# Antibody variants against a DUF4878 domain-containing protein

The target was a DUF4878 domain-containing protein from Poribacteria bacterium.

Target sequence: MKPRYLLLSILLILACSNRNTPQAVCEDFIYNYYQRADQTAALQLSHALAAEKLTDEIARVSEVRTPGQQVDEMPKIEYELIGKEEESTHVLFNYKLTIEIRGATTHTRKVVIQTEQIDGRWKVVNFDEY

Starting antibody Fv, numbered sequentially along each chain (H: heavy, L: light; target residues have no prefix): VH: QVQLQESGPGLVKPSETLSLTCTVSGFSVKNSILHWVRQAPGKGLEWLGVIFKDGDTNYNTPFTSRLTISVDTSKNQFSLKLSSVTAADTAVYYCARDNLGPLDHWGQGTLVTVSS VL: EIVLTQSPDFQSVTPKEKVTITCRASQSLDYNLHWYQQKPDQSPKLLIKHVSTLDSGIPSRFSGSGSGTDFTLTINSLEAEDAATYYCQQLTGARLTFGQGTKLEIK

In silico complex, binder last:
Amino acid sequence: MKPRYLLLSILLILACSNRNTPQAVCEDFIYNYYQRADQTAALQLSHALAAEKLTDEIARVSEVRTPGQQVDEMPKIEYELIGKEEESTHVLFNYKLTIEIRGATTHTRKVVIQTEQIDGRWKVVNFDEY
Amino acid sequence: QVQLQESGPGLVKPSETLSLTCTVSGFSVKNSILHWVRQAPGKGLEWLGVIFKDGDTNYNTPFTSRLTISVDTSKNQFSLKLSSVTAADTAVYYCARDNLGPLDHWGQGTLVTVSS
Amino acid sequence: EIVLTQSPDFQSVTPKEKVTITCRASQSLDYNLHWYQQKPDQSPKLLIKHVSTLDSGIPSRFSGSGSGTDFTLTINSLEAEDAATYYCQQLTGARLTFGQGTKLEIK
């Protein structure tokens, strides 16, 4: 059983090493934007409306936040892919986010993330919460 | 081609249940976020509710006790039931597809009249 | 609940003129404000999504702008076929609301 865990871990690492896919870019966006609250790292994965939204958010946050202050109280966020839709020019991902408020009830939210290939690289071009 | 089409009885008696079906083609209901919207004659658009891919629903507050939205993935359909109708429920009923917030495709609408 | 208030409720307009319709939200919105056109006896049609992005096939005389609580739909050089009712819409927290509508008629 332990050797199978190591092989599964290695296979997951190898799958994640190809980060230029719609799903990998989407997962990296969720990690940086939702789990890490790192809008600058999420912006590097983004294009079009998603990049506009993040740029505006970074400007607002820079006006009120002391650099490096936010990491001590991050909520736990779990992600469940509930749908994937490939269209001619983009891939849509539907997620259910489960947000654990410290020692308390869970809170859920729906997120839709749109990816497109821009100059050979997959980017997040929009995202919306319900 | 993405298409949505409403169907159901055009006339419903007061106190009965209004039941409508939206049949879709060119996409799957199981991969979609779907809404019902209505419009009383000469009035504006009124949102009724949404159903998500996982079956979760959210209804506009005035309708929470009377409205049920459900999906039949095997028929590629979703439906609306509105119980205990009155003349105030007379409207054109639309089904619509959500695409990252905006409703990008609408059915043609079906008029339902509530009359004795 | 987020209330969307449009102005004006009704406007009689001359072809070729510039028309401006406003939508005011009761709370600040991000980019989740959209515009629809509904011609008589037709379903609503998506015009503008996410404040300023024209939907596919929409003529360039339509444009959208705004931020926060104040949003504007502009029709540059109105055409006769633009006689319709226009709605703004938002979706926040799985709750959708429409503005009350703005009816444009051609003189």

All structures and binding changes were computed, not measured, and reflect how each variant's predicted interface was rated.

## CDR-L1 and the helical face

L:Asp30Lys was expected to reduce affinity relative to the starting design, which served as the first baseline. The aspartate had only grazed target Lys53, and with lysine in its place the antibody could not be positioned reliably. Reversing the charge beside a target lysine may have introduced repulsion.

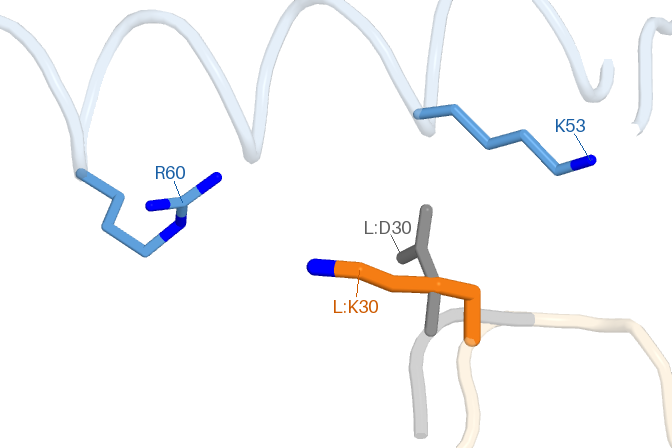
L:Asp30Lys is shown with the old side chain in gray, the new one in orange, and target Lys53 and Arg60 in blue. Throughout, dashed lines are the polar contacts of just the one model drawn; a bond that most other predictions lack is treated as absent in the text.

With L:Tyr31Gln, the modelled interface deteriorated sharply. The tyrosine had rested against Leu49 and Lys53 and hydrogen-bonded to target Asp56, whereas the variant had no dependable binding geometry. Glutamine can also form hydrogen bonds, so the loss suggested a need for the ring's reach and broad packing surface.

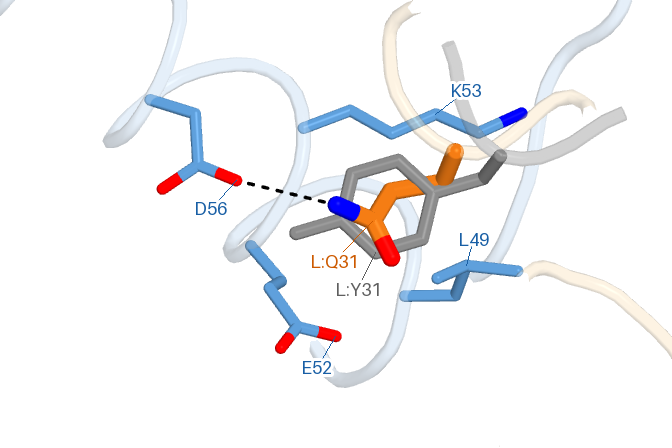
L:Tyr31Gln is shown with target Leu49, Glu52, Lys53 and Asp56.

L:Asp30Glu + L:Tyr31Arg was expected to reduce affinity greatly. No trustworthy complex emerged. Glutamate preserved the negative charge near Lys53, while arginine removed the ring that had lain against Leu49 and Lys53. The previous variant made loss of the tyrosine the likelier cause, although these two mutations were not separated.

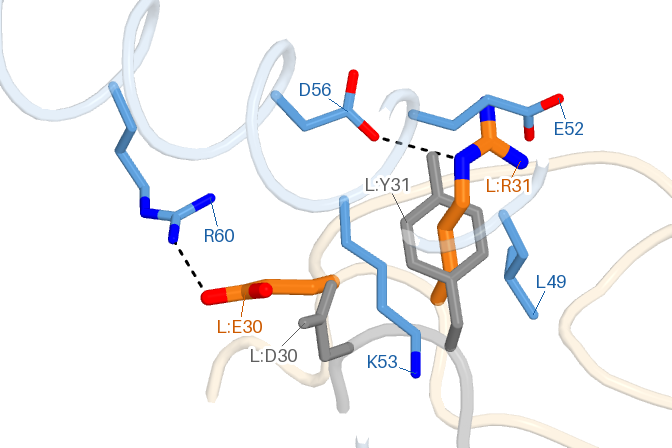
L:Asp30Glu + L:Tyr31Arg is shown with target Leu49, Lys53, Asp56 and Arg60.

## CDR-H3 and the strand surface

The modelled interface deteriorated severely with H:Leu100Lys + L:Gly93Glu. H:Leu100 had nestled against Leu92, Val112 and Gln114, and L:Gly93 had brushed Tyr130. The variant's placement was uncertain. Burying a lysine against leucine and valine would probably be costly, but the glutamate could also have contributed.

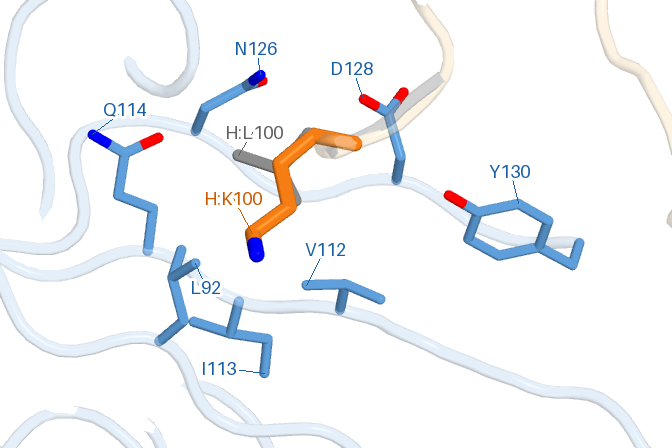
H:Leu100Lys is overlaid on the baseline pose beside target Leu92, Val112 and Gln114.

H:Leu100Ile improved the modelled interface and was carried into the baseline. Isoleucine met the same partners as leucine: Leu92, Val112 and Gln114. It is similarly hydrophobic but branches closer to the backbone; the unchanged contacts did not explain the gain.

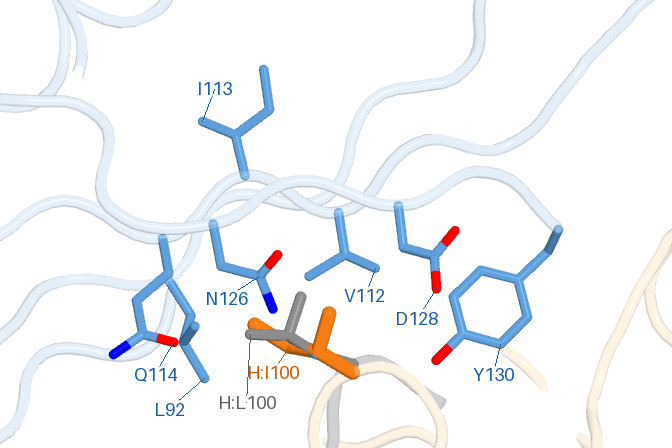
H:Leu100Ile is shown with target Leu92, Val112 and Gln114.

## From the lysine pair to Tyr130

H:Asp56Gly was expected to reduce affinity substantially. In the new baseline, this CDR-H2 aspartate formed salt bridges with Lys96 and Lys110, and without it the prediction did not settle on a credible complex. Glycine offers no charge and makes the backbone more flexible, either of which might have hurt.

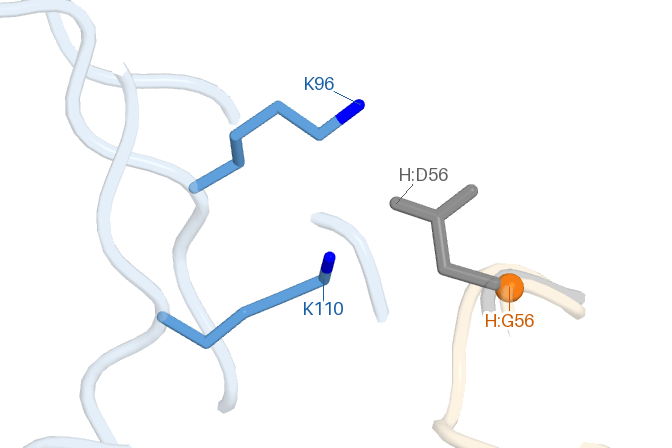
H:Asp56Gly is overlaid on the baseline pose beside target Lys96 and Lys110.

With H:Asp56Trp + H:Ile100Asn, the modelled interface deteriorated greatly. Tryptophan replaced the lysines' acidic partner with a bulky neutral ring, and asparagine put a polar amide where isoleucine had covered Leu92 and Val112. No new contacts could be assigned with confidence, and either mutation could have been responsible.

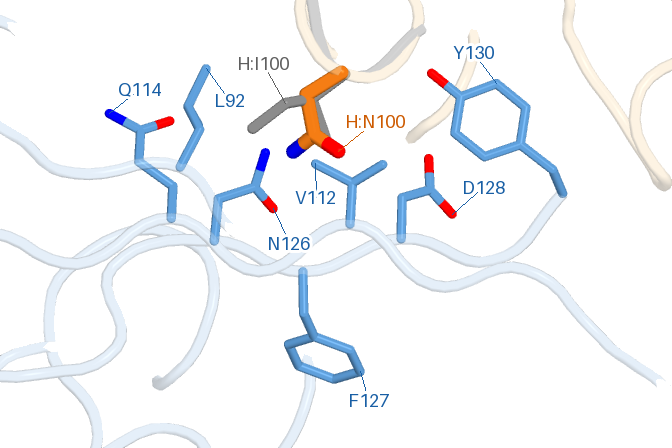
H:Ile100Asn is overlaid on the baseline pose beside target Leu92, Val112 and Gln114.

H:Asp98Phe + H:Ile100Ser was also expected to reduce affinity severely. H:Asp98 had both pressed against Tyr130 and hydrogen-bonded to it, a bond that phenylalanine's side chain cannot make. Serine was probably too small and polar to replace isoleucine on Leu92 and Val112. The variant lacked a reliable pose, and the two effects could not be disentangled.

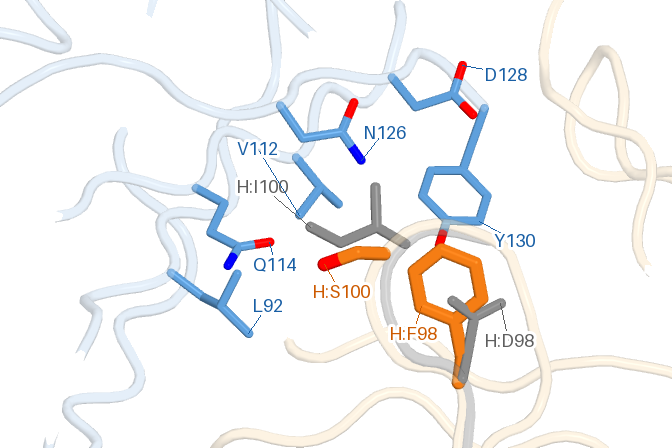
H:Asp98Phe + H:Ile100Ser is overlaid on the baseline pose beside target Leu92, Val112, Gln114 and Tyr130.

L:Leu91Ser, in CDR-L3, made the modelled interface deteriorate steeply. Leucine had supported Tyr130 from the light-chain side, and the serine variant could not be placed convincingly. This suggested that the target's ring needed a sizeable nonpolar neighbour here.

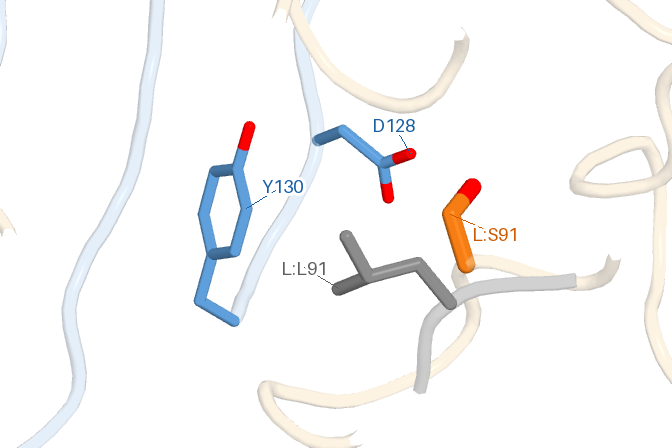
L:Leu91Ser is overlaid on the baseline pose beside target Asp128 and Tyr130.

H:Ile100Arg was expected to reduce affinity by a wide margin. Isoleucine's fit against Leu92, Val112 and Gln114 gave way to an ill-defined complex. With no accompanying mutation, this was more direct evidence that a long, charged side chain suited that largely nonpolar patch poorly.

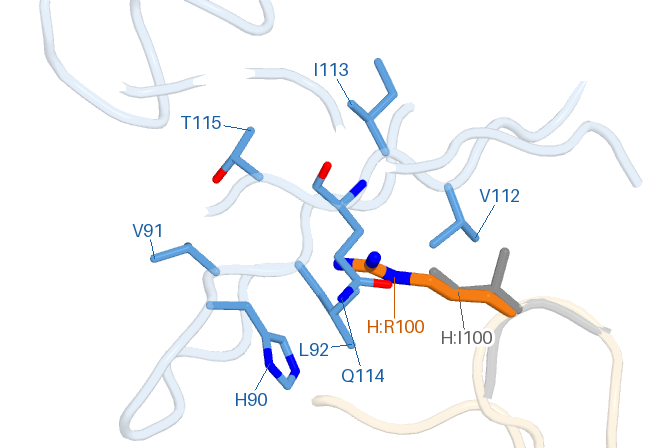
H:Ile100Arg is overlaid on the baseline pose beside target His90, Leu92, Val112 and Gln114.

## The light chain near Asp128

L:Asn32Arg + L:Gly93Asn was expected to enhance affinity, and both mutations joined H:Leu100Ile in the baseline. In CDR-L1, L:Asn32 had scarcely reached Asp128, whereas the longer, positively charged arginine formed a salt bridge with it. L:Asn93 only skimmed Tyr130, as glycine had. The salt bridge offered a plausible explanation, but neither mutation was tested alone.

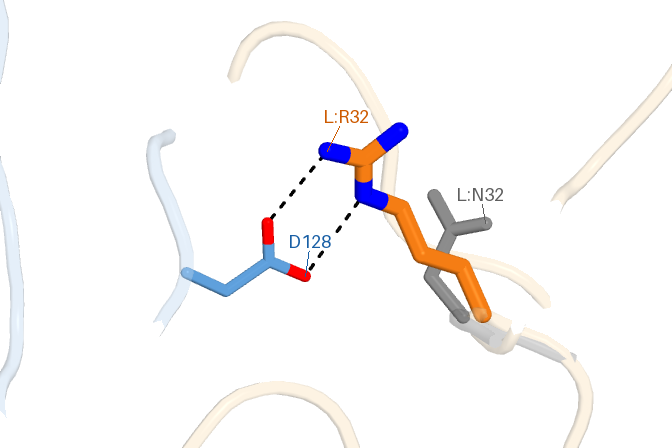
L:Asn32Arg is shown with target Asp128.

## CDR-H2 and the Ile82 strand

With H:Lys53Pro, the modelled interface improved greatly, and this variant became the baseline. Proline lay against Ile82 and Asn94, just as lysine had. The new contacts appeared in neighbouring CDR-H1, where H:Asn31 now met Gly83 and Lys84 and hydrogen-bonded to Glu85. Proline restricts the backbone and may have helped the loops settle against this strand. Removing a positive charge from a lysine-rich neighbourhood could also have helped.

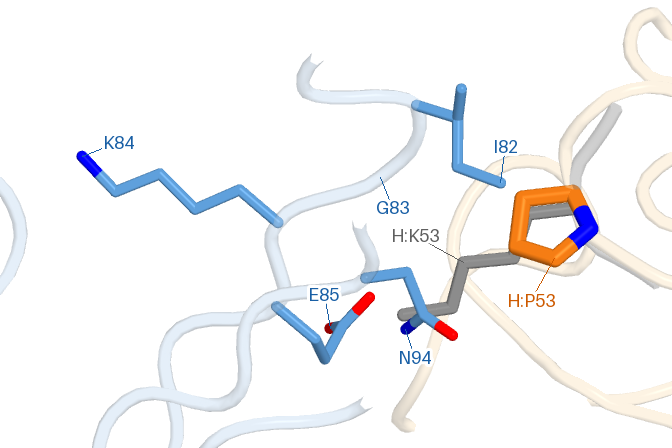
H:Lys53Pro is shown with target Ile82, Gly83, Lys84, Glu85 and Asn94.

H:Asp54Glu left predicted affinity about the same and was not kept. Both acids touched Ile82, but the longer glutamate lost the salt bridge to Lys110 and came near the like-charged Glu80. Those changes looked unfavorable, so the contacts did not account for the tolerance.

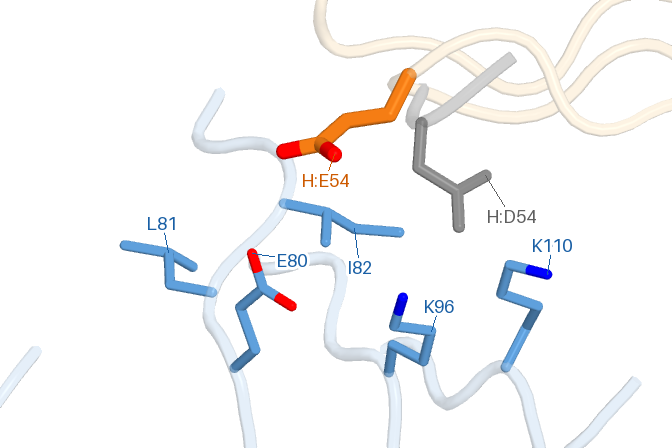
H:Asp54Glu is shown with target Glu80, Ile82, Lys96 and Lys110.

## The loops around the target's C-terminal end

Reverting to leucine with H:Ile100Leu left the modelled interface essentially unchanged, so isoleucine stayed. In this baseline, isoleucine contacted Asn126 and Asp128 as well as Leu92, Val112 and Gln114, and its backbone hydrogen-bonded to Tyr130. Leucine preserved all of these and added Phe127, while the bond from H:Asn31 to Glu85 disappeared. Isoleucine's earlier advantage therefore seemed to depend on the surrounding sequence.

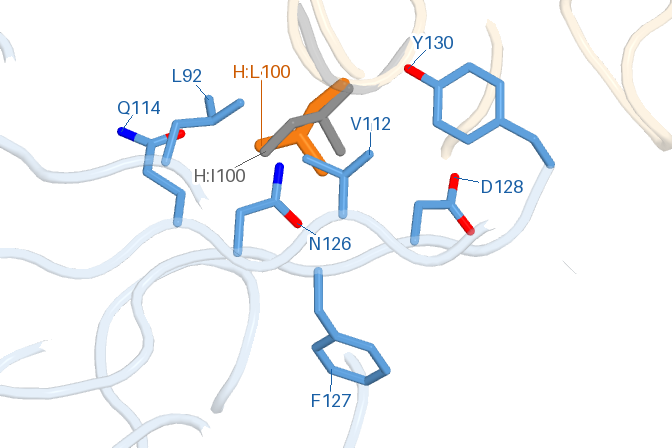
H:Ile100Leu is shown with target Leu92, Val112, Gln114, Phe127 and Tyr130.

L:Asn93Tyr made no appreciable difference to expected affinity, and the baseline retained asparagine. Both side chains made only glancing contact with Arg109 and Tyr130. The larger ring apparently found no useful packing at this peripheral position.

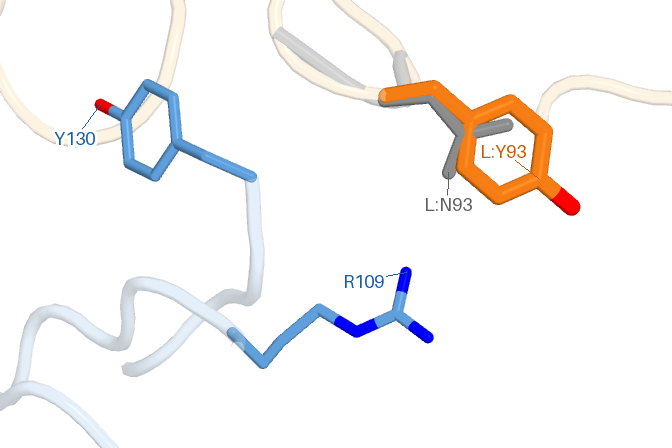
L:Asn93Tyr is shown with target Arg109 and Tyr130.

When H:Ile100Arg was tried on the updated baseline, the modelled interface deteriorated sharply. This time the contacts could be read. Arginine still lay against Leu92, Val112 and Gln114 and kept the backbone bond to Tyr130. It even added a hydrogen bond to Gln114, while H:Asp56 gained a salt bridge to Lys96.

However, its packing against Asn126 and Asp128 was gone. So were the salt bridges from H:Arg97 to Glu87 and from L:Arg32 to Asp128, and the hydrogen bond from H:Asn31 to Glu85. Accommodating arginine appeared to disturb both antibody chains, at a cost that the new bonds did not repay.

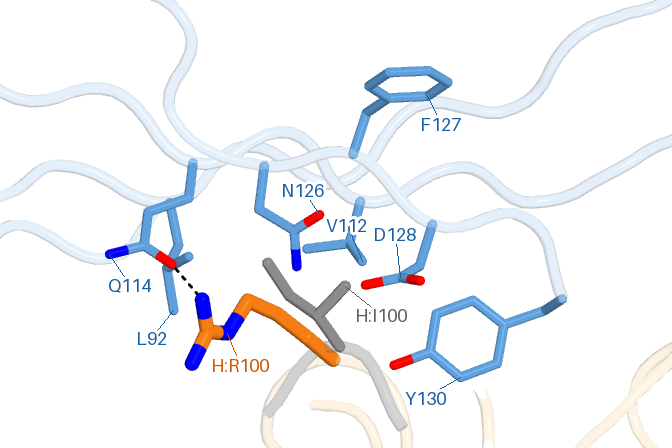
H:Ile100Arg is shown with target Leu92, Val112, Gln114, Asn126 and Asp128.

H:Ile33Val, in CDR-H1, was expected to leave affinity much as it was and was not adopted. The shorter valine kept isoleucine's contact with Tyr130 but no longer reached Asn94. H:Ile100 also lost its packing against Asp128, and the backbones of H:Ile100 and H:Gly101 lost their hydrogen bonds to Tyr130. Retaining a branched nonpolar group beside the ring may have sufficed, though why those losses cost so little was unclear.

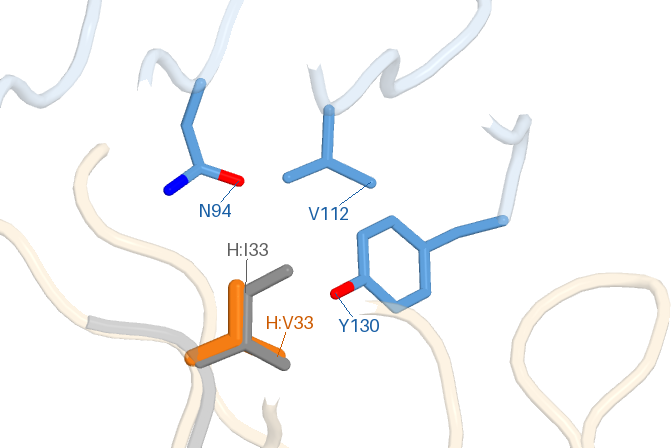
H:Ile33Val is shown with target Asn94, Val112 and Tyr130.

## The interface as a whole

The best design carried H:Lys53Pro + H:Leu100Ile + L:Asn32Arg + L:Gly93Asn. Its modelled interface was greatly improved over the start and was predicted with confidence.

Final sequence: VH: QVQLQESGPGLVKPSETLSLTCTVSGFSVKNSILHWVRQAPGKGLEWLGVIFPDGDTNYNTPFTSRLTISVDTSKNQFSLKLSSVTAADTAVYYCARDNIGPLDHWGQGTLVTVSS VL: EIVLTQSPDFQSVTPKEKVTITCRASQSLDYRLHWYQQKPDQSPKLLIKHVSTLDSGIPSRFSGSGSGTDFTLTINSLEAEDAATYYCQQLTNARLTFGQGTKLEIK

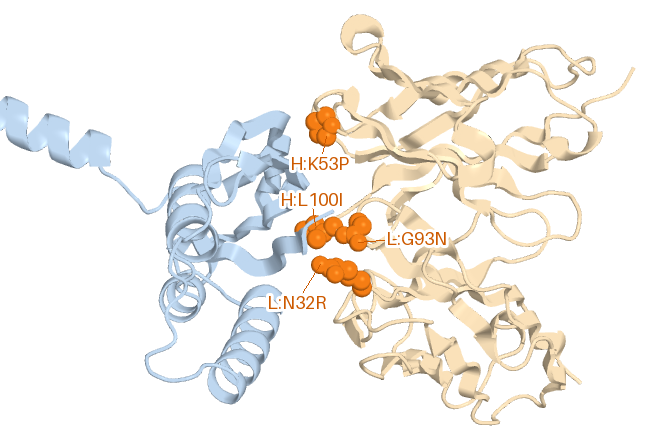
The whole final complex is shown with the target in pale blue, the binder in pale orange, and side chains that differ from the start as orange spheres.

The predictions favored a binder that surrounded Tyr130 and covered the nearby Leu92 and Val112. That meant a branched hydrophobic residue at H:100, either isoleucine or leucine, with leucine at L:91 and isoleucine or valine at H:33. H:Phe52, H:Asp98, L:Ala94 and the CDR-H3 backbone completed the setting for Tyr130, although their individual contributions were not isolated.

Around this centre, the predictions favored tyrosine at L:31 against the helical face, aspartate at H:56 facing Lys110, and proline at H:53 beside Ile82. Arginine at L:32 complemented Asp128, though the evidence for it came from a paired mutation. H:54 tolerated either acid, and L:93 accepted asparagine or tyrosine.

The predictions argued against arginine at H:100, lysine at L:30, and giving up the ring at L:31, the nonpolar bulk at L:91 or the acid at H:56. Lysine, asparagine and serine at H:100 also looked unsuitable, although each was tried only alongside another mutation.